User: The target is a DNA-binding helix-turn-helix protein from the Terrabacteria group.

Target sequence: MKTLKEVREAKGVKQLAVANYLGISRQTYAAYEQNQDQMSIEQARAVCKFLGCKVADIFLPQEVC

Starting antibody Fv, numbered sequentially along each chain: VH: QVQLVQSGAEVKKPGSSVKVSCKASGGTYDTPNFSWVRQAPGQGLEWMGWINYLLRKANYAQKFQGRVIITADESSNTAYMELNSLKSEDTAVYYCAKLVYLDDGGRSYLDASPNLIWGQGTMVTVSS VL: DIVLTQTPLSLPVSLGDQASISCRSSQSLLDEDGDSYLHWYLQKPGQSPKLLIYKASDRFSGVPDRFSGSGSGTDFTLKISRVEAEDLGVYFCSQILNIPQITFGAGTKLELK

Co-folded model of the target and the binder:
């Protein structure tokens, strides 16, 4: 599956729009896109609700198919 | 469009507290964020604080830190602002405002500038 | 914190005049795509503020084309080409770039001479 950044960009959503939905700065959100492990479970669920995707779509197994 | 309806006007004595409610209904493109803004008679707008009820996170303007409590009930889509230790200078119209994405010109919320939808305001008068 | 400075604070006009209101931000309001997140509201007596212009220059739906916004980054202007009676009231600029904090200008009262 794609990264959070890839899903956001594919839907044409600005980083600022996601940051405003989460109530955080754009800089903080940008850092989360570079290291998704920094997001809380609650933030991950909120961003997926906003983007209309599943949490599983962002957190892929690291195995090669 | 989201609509915000606030509780009615209140008259309070100095030293008491007030709790104003704001119920959101209808619309799409809203966010889980409520703000409270006040306006004293003949004065400008003053941001008091903010809550994200999905993340259960509230932030307050430094001027009001320690006197204001902002809460929300997600099930009723209602936000509350409680202001304690009231003084005569707290006499103002208190607005709730909700951050929404514009659906202007047929664009999706994804291209939106965030904007505020305002409640009708609640007059709080503090007099001895 | 971001400070928005509006000038003038009072703008007496005659109907049909052109009006111009300035808003200056202490910090840049540009986002990652070069959009400026400066909004203009009109508050008529006894009413809550209503959106006129968003992102510095975009007119909100139903706003007459006699209203125009310009500027970028830190310096912004709202113009009314021909003032009508329904345009009287207090104009505020606002920024929503640095959430959770929202900032407002002090307001400009557009009133008859």
């Amino acid at each position: 599956m794609k990264t959070l950044k890839e899903v956001r960009e594919a839907k044409g959503v600005k980083q600022l729009a996601v940051a405003n939905y989460l109530g955080i700065s754009r800089q903080t959100y940008a850092a989360y896109e570079q290291n998704q492990d920094q997001m809380s479970i609650e933030q991950a669920r909120a961003v997926c609700k906003f983007l209309g995707c599943k949490v599983a779509d962002i957190f892929l197994p690291q195995e090669v198919c | 469009q989201v609509q915000l309806v606030q509780s009615g006007a209140e008259v309070k004595k100095p030293g008491s507290s007030v709790k104003v409610s704001c119920k959101a209904s209808g619309g799409t493109y809203d966010t889980p964020n409520f703000s409270w803004v006040r306006q004293a008679p003949g004065q400008g707008l003053e941001w008091m604080g903010w809550i994200n009820y999905l993340l259960r996170k509230a932030n307050y303007a430094q001027k009001f830190q320690g006197r204001v409590i902002i809460t929300a009930d997600e099930s009723s889509n209602t936000a509350y602002m409680e202001l304690n230790s009231l003084k005569s200078e707290d006499t103002a119209v208190y607005y709730c405002a909700k951050l929404v994405y514009l659906d202007d010109g047929g664009r999706s919320y994804l291209d939106a500038s965030p904007n505020l939808i305002w409640g009708q305001g609640t007059m709080v008068t503090v007099s001895s | 914190d971001i400070v928005l400075t509006q000038t003038p604070l009072s703008l007496p006009v005659s109907l049909g005049d052109q009006a111009s209101i300035s808003c200056r931000s202490s910090q840049s309001l540009l986002d990652e795509d070069g959009d400026s997140y400066l909004h203009w509201y009109l508050q008529k007596p006894g009413q809550s503020p209503k959106l006129l212009i968003y992102k510095a220059s975009d007119r909100f739906s139903g706003v007459p084309d006699r209203f125009s916004g310009s500027g970028s980054g830190t310096d912004f202007t709202l113009k009314i080409s021909r003032v009508e009676a329904e345009d009287l009231g207090v104009y505020f600029c606002s920024q929503i770039l640095n959430i959770p904090q929202i900032t407002f200008g002090a307001g400009t009262k557009l009133e008859l001479k």

Expert: All structures and binding outcomes here are computed predictions, not measurements.

User: Does HC p.Tyr101Phe + LC p.Ile99Val weaken or strengthen the binder's grip?

Expert: It is predicted to strengthen it, and becomes the running best. Without its hydroxyl, HC residue 101 loses hydrogen bonds to the backbone of target Ala17 and Tyr21, but keeps Ala17 and Phe50 and adds Asn20. A plain ring may suit this largely nonpolar patch. The smaller LC Val99 retains target Asn20 and Gly23, adds Ile24 and forms a backbone hydrogen bond with Ser25. LC Glu32 loses its salt bridge to target Arg26. Either edit could explain the gain.

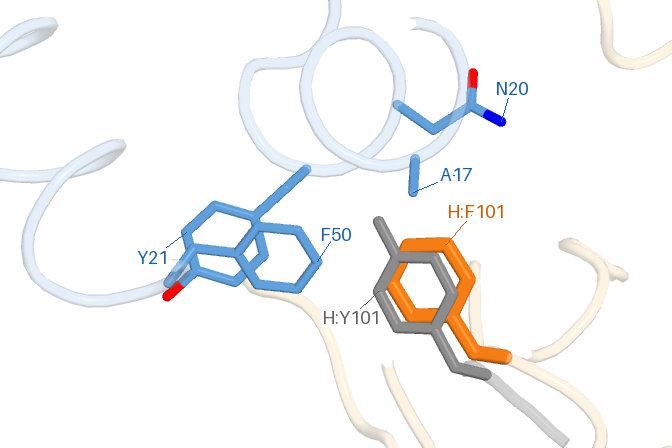
HC p.Tyr101Phe beside target Ala17, Asn20, Tyr21 and Phe50, with the old side chain gray, the new one orange and target residues blue. Throughout, dashed lines are the polar contacts of just the one model drawn; the discussion ignores those that don't recur across predictions.

User: Would HC p.Asp30Asn + HC p.Tyr109Lys + HC p.Asp111Gly lose grip?

Expert: Yes, its predicted grip loosens. The original residues only graze target Tyr21, Phe50 and Gly12, respectively, and the variant cannot be placed reliably. Every edit makes the binder more positive, perhaps unhelpful near target Lys11 and Lys14.

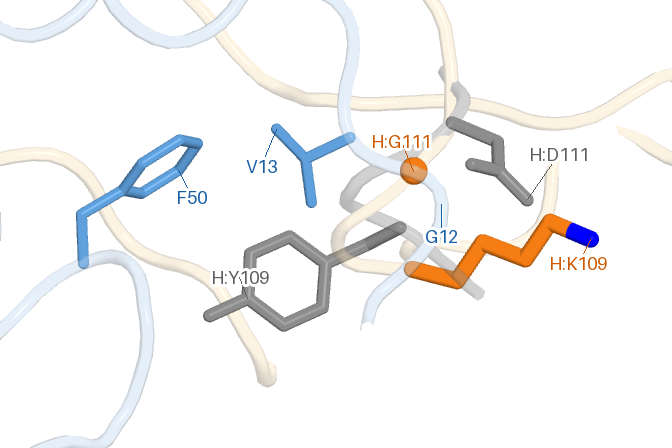
HC p.Tyr109Lys + HC p.Asp111Gly with target Gly12, Val13 and Phe50.

User: Would you expect HC p.Pro32Ile + HC p.Phe101Tyr + LC p.Ile96Phe to help engagement?

Expert: No, it should hinder it. HC Pro32 rests against target Tyr21, HC Phe101 covers the nonpolar patch, and LC Ile96 skims target Leu16 and Asn20. The new arrangement is uncertain, so a loosened loop, the restored hydroxyl and added bulk are all possible causes.

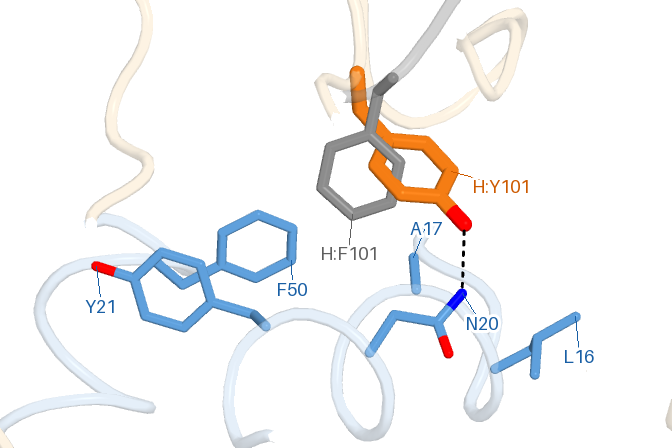
HC p.Phe101Tyr with target Leu16, Ala17, Asn20, Tyr21 and Phe50.

User: Does HC p.Asp111Thr + LC p.Asp33Trp + LC p.Val99Asp undermine the running best?

Expert: Yes, severely in the prediction, with no dependable binding geometry. Tryptophan cannot reproduce LC Asp33's salt bridge to target Lys14, and LC Asp99 puts a charge where valine lies against target Gly23 and Ile24. Both seem likelier causes than replacing HC Asp111, which only brushes target Gly12.

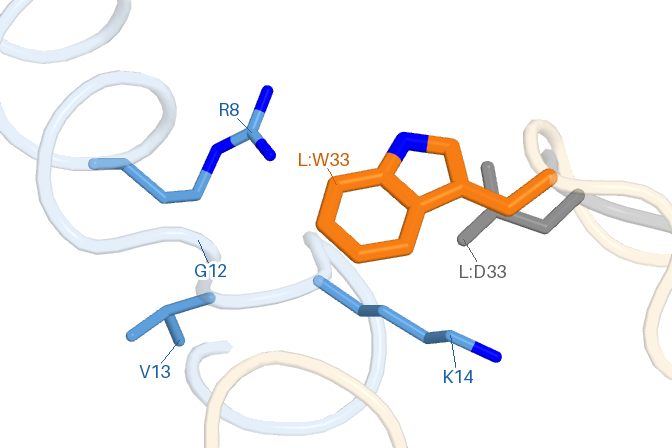
LC p.Asp33Trp with target Arg8, Gly12, Val13 and Lys14.

User: How would the binder fare with HC p.Leu110Ile?

Expert: Likely on par with the running best, which stays. Isoleucine keeps leucine's contact with target Val13 and adds Gly12, so either nonpolar shape seems to serve.

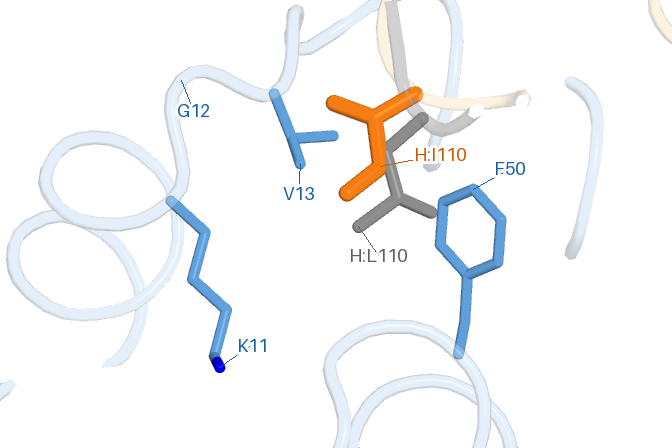
HC p.Leu110Ile with target Lys11, Gly12, Val13 and Phe50.

User: Is HC p.Phe101Tyr + LC p.Leu97Ser neutral for binding?

Expert: No, it is predicted to be detrimental. The hydroxyl returns at HC position 101, and a small polar serine replaces the leucine lying against target Leu16. Both could erode nonpolar contact, though the variant's placement is too uncertain to tell.

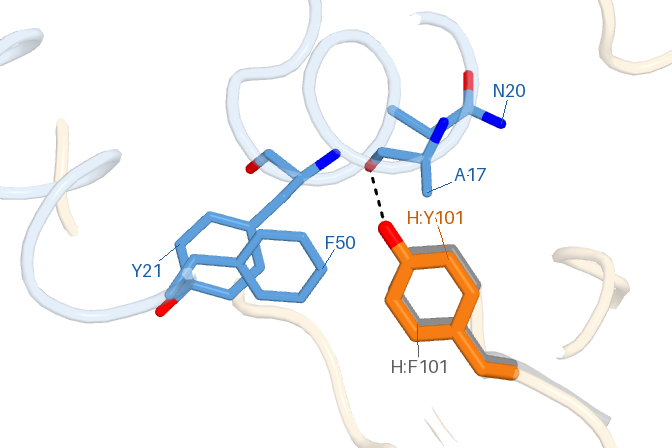
HC p.Phe101Tyr with target Ala17, Asn20, Tyr21 and Phe50.

User: Is the grip weaker or stronger with HC p.Tyr29Gly + HC p.Ala112Leu + LC p.Asn98Gln?

Expert: Stronger, by prediction, and this becomes the running best. LC Asn98 only grazes target Ser25, whereas the longer glutamine settles against it and hydrogen-bonds to the Arg26 backbone. Neither HC position holds a lasting contact before or after, though they may act indirectly. HC Phe101 gains target Tyr21, HC Leu54 shifts from Tyr21 to Ala46, and HC Leu55 loses Leu22 and Glu42.

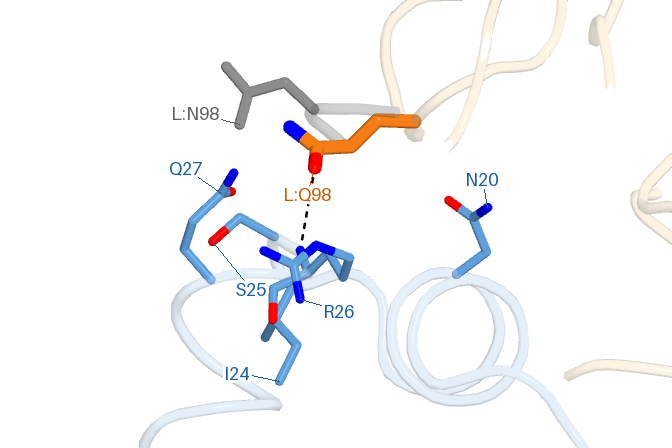
LC p.Asn98Gln with target Asn20, Ile24, Ser25, Arg26 and Gln27.

User: Would HC p.Pro114Ala + LC p.Tyr37Gln + LC p.Ile96Thr loosen the hold?

Expert: No, the modelled hold tightens, and these edits are carried forward too. HC Ala114 sits against target Asn20, which proline only skimmed. LC Thr96 hydrogen-bonds to Asn20 through its backbone, while a similar bond from LC Leu97 disappears. LC Gln37 keeps tyrosine's contact with target Leu16. Smaller side chains may let the loops close around Asn20, but no edit is isolated.

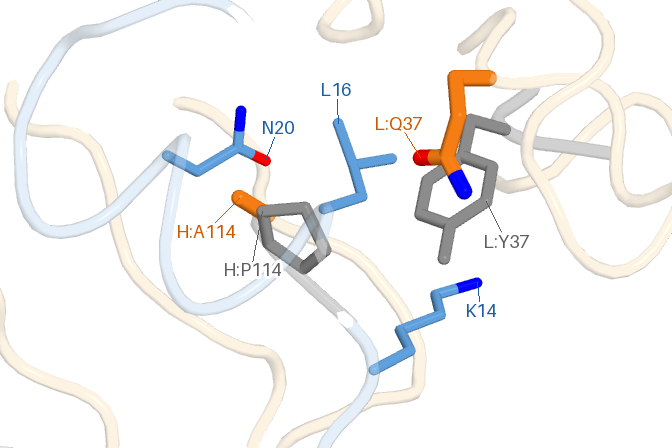
LC p.Tyr37Gln + HC p.Pro114Ala with target Lys14, Leu16 and Asn20.

User: Should HC p.Asn115Val help the binder engage?

Expert: Yes, it is expected to help, and becomes the running best. Neither asparagine nor valine has a stable target contact, but nearby HC Leu112 now reaches target Ala17 and Phe50. Valine plausibly acts by reshaping HC CDR3.

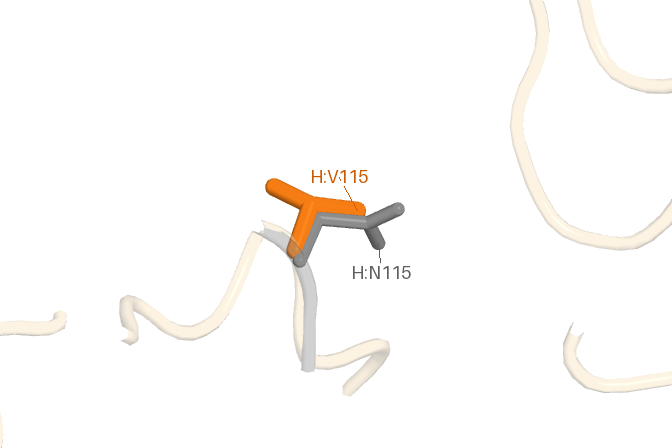
HC p.Asn115Val, with no target residue close enough to draw.

User: Does HC p.Asp30Trp + HC p.Arg56His undercut what already works?

Expert: Yes, predicted binding suffers. Histidine gives up HC Arg56's salt bridge to target Glu42, and tryptophan finds no lasting contact where HC Asp30 brushed target Tyr21. LC Thr96 also loses its hydrogen bond to target Asn20. Which loss matters is unclear.

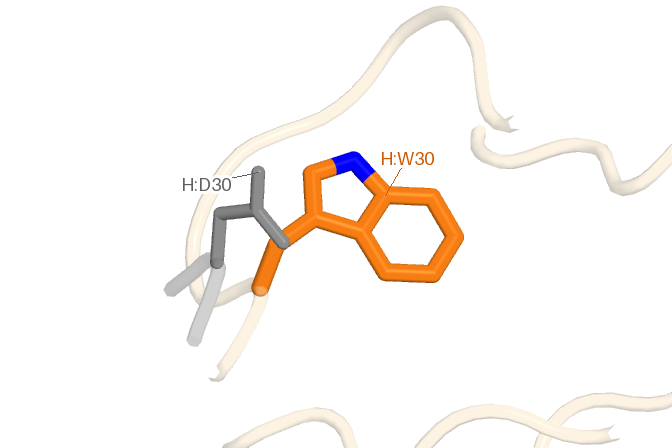
HC p.Asp30Trp, with no target residue within drawing range.

User: How would HC p.Thr31Ser + HC p.Tyr109Arg + LC p.Leu97Ile compare?

Expert: Likely level, so the running best stands. The conservative swaps preserve contact, HC Ser31 with target Tyr21 and LC Ile97 with target Leu16. HC Arg109 loses only tyrosine's faint touch on target Lys11 and Gly12. HC Leu112 leaves target Ala17 and Phe50 without net cost, so those contacts may not be essential.

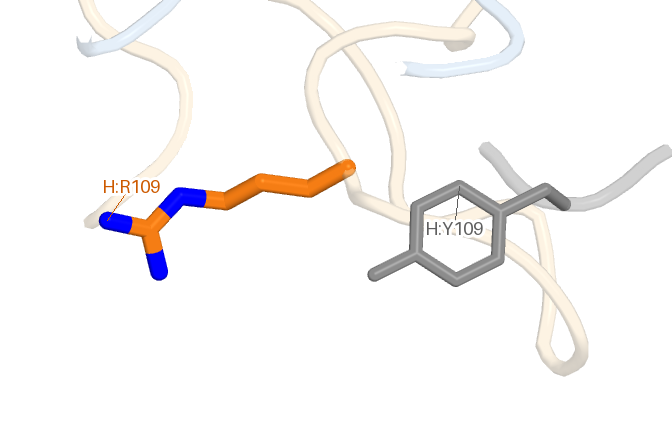
HC p.Tyr109Arg, with the old binder laid onto the new pose and no target residue close enough to draw.

User: Is HC p.Asn33Asp + HC p.Leu55Thr + HC p.Leu99Ile a neutral change?

Expert: No, it is predicted to be very harmful, and no reliable pose emerges. HC Asn33 hydrogen-bonds to the backbone of target Asn20 and Tyr21, and aspartate lacks its donor group. Threonine may be too short to replace HC Leu55 against target Leu22, Glu42 and Gln43. Isoleucine changes the shape that HC Leu99 presents to target Asn20. Any of these could contribute.

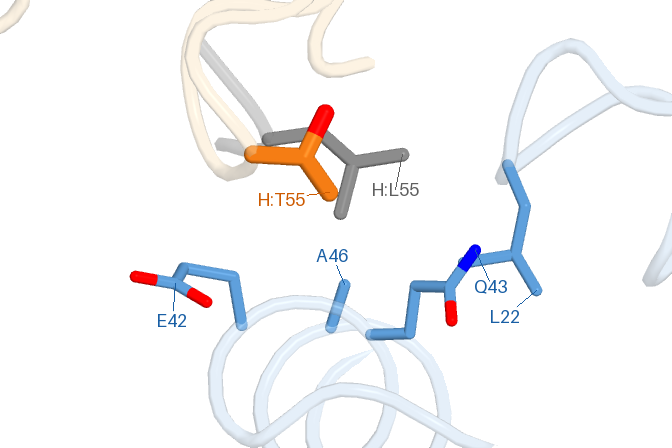
HC p.Leu55Thr, laid onto the earlier design's pose, with target Leu22, Glu42, Gln43 and Ala46.

User: Does LC p.Leu30Pro weaken or strengthen the grip?

Expert: Neither, the computed grip is essentially unchanged, and the edit is not kept. Neither residue engages the target consistently, and the loop seems to tolerate proline, with neighbouring LC Asp31 adding contact with target Lys14.

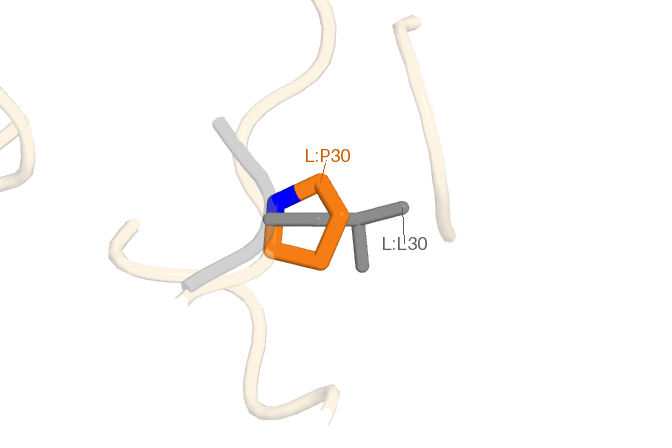
LC p.Leu30Pro, with no target residue near enough to show.

User: Would HC p.Phe101Tyr + HC p.Leu112Ala + HC p.Ala114Pro lose grip?

Expert: Yes, the predicted grip loosens greatly. Tyrosine regains its hydrogen bonds to the target backbone but loses close packing with Asn20 and Tyr21. HC Ala112 no longer reaches target Ala17 or Phe50, while HC Pro114 still meets Asn20. HC Asn52 loses its bond to target Leu22, and LC Glu32 its salt bridge to target Arg26. Every variant restoring Tyr101 so far fares worse, which suggests a preference for phenylalanine, although other edits always accompany it.

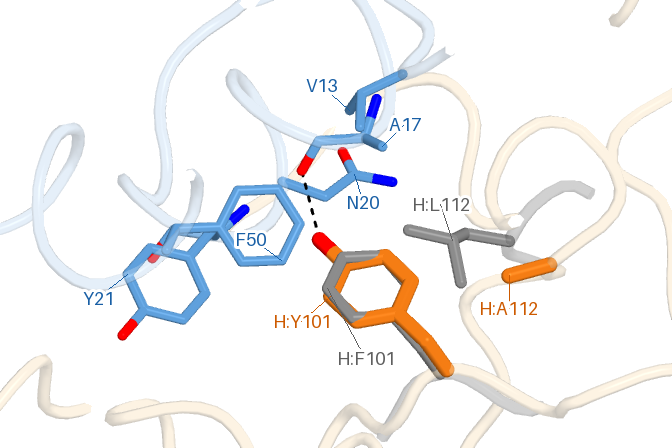
HC p.Phe101Tyr + HC p.Leu112Ala with target Val13, Ala17, Asn20, Tyr21 and Phe50.

User: Would HC p.Leu110Ile help on the current running best?

Expert: No, predicted engagement seems unaffected. Both side chains now merely skim the region around target Gly12 and Val13, and HC Leu112's loss of target Ala17 has no evident cost. The leucine stays.

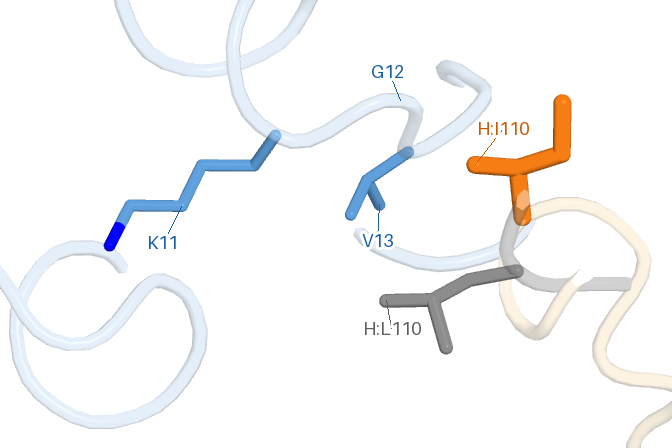
HC p.Leu110Ile with target Lys11, Gly12 and Val13.

User: Does HC p.Arg56Gly + HC p.Asp103Lys + HC p.Leu110Ile undermine the running best?

Expert: No, it keeps pace in the prediction, without replacing it. HC Ile110 lies against target Gly12, and HC position 103 has no lasting contact with either charge. Glycine removes the salt bridge to target Glu42, so that bridge looks dispensable and may not explain the earlier decline with histidine.

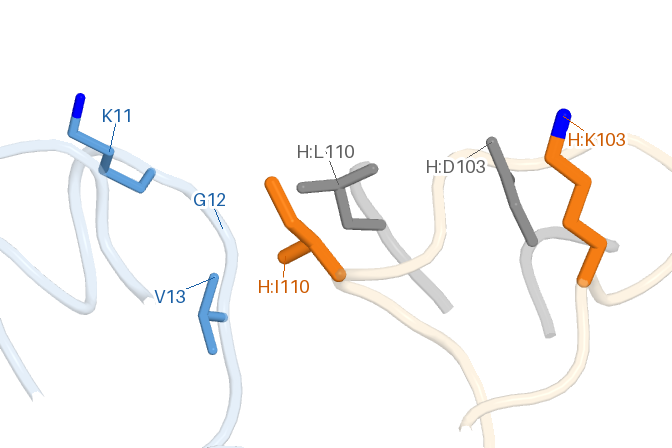
HC p.Leu110Ile + HC p.Asp103Lys with target Lys11, Gly12 and Val13.

User: Which design is best overall?

Expert: The one completed by HC p.Asn115Val. It also carries HC p.Tyr29Gly + HC p.Tyr101Phe + HC p.Ala112Leu + HC p.Pro114Ala + LC p.Tyr37Gln + LC p.Ile96Thr + LC p.Asn98Gln + LC p.Ile99Val. It is predicted to bind far better than the start, with moderate confidence in the interface.

Final sequence: VH: QVQLVQSGAEVKKPGSSVKVSCKASGGTGDTPNFSWVRQAPGQGLEWMGWINYLLRKANYAQKFQGRVIITADESSNTAYMELNSLKSEDTAVYYCAKLVFLDDGGRSYLDLSAVLIWGQGTMVTVSS VL: DIVLTQTPLSLPVSLGDQASISCRSSQSLLDEDGDSQLHWYLQKPGQSPKLLIYKASDRFSGVPDRFSGSGSGTDFTLKISRVEAEDLGVYFCSQTLQVPQITFGAGTKLELK

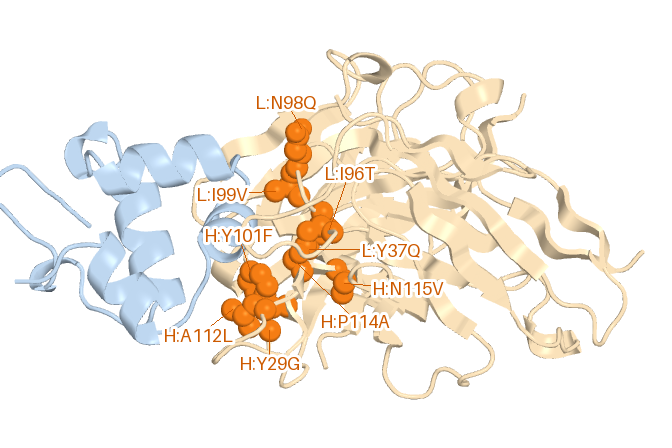
The whole final complex, with the target pale blue, the binder pale orange and side chains that differ from the start as orange spheres.

User: What does this target want from a binder?

Expert: The predictions favor nonpolar cover for target Ala17, Tyr21 and Phe50, centred on HC Phe101 and supported by HC Pro32, Leu54 and Leu112, with HC Val115 shaping the loop indirectly. HC Leu55 covers target Leu22, Glu42 and Gln43. The amides of HC Asn33 and Asn52 suit the target backbone from Asn20 to Leu22, and compact HC Ala114 and LC Thr96 fit around Asn20.

On the other side, they favor acidic LC Asp31, Glu32, Asp33 and Asp35 near target Lys14 and Arg26, leucine or isoleucine at LC 97 against target Leu16, and a small nonpolar LC Val99 by target Gly23. HC Arg56, HC Leu110 and LC Leu30 seem more forgiving.

Although the evidence comes from combined edits, the predictions argue against restoring the hydroxyl at HC 101, placing acids at HC 33 or LC 99, replacing LC Asp33 with a bulky ring, and swapping HC Leu55 or LC Leu97 for small polar residues.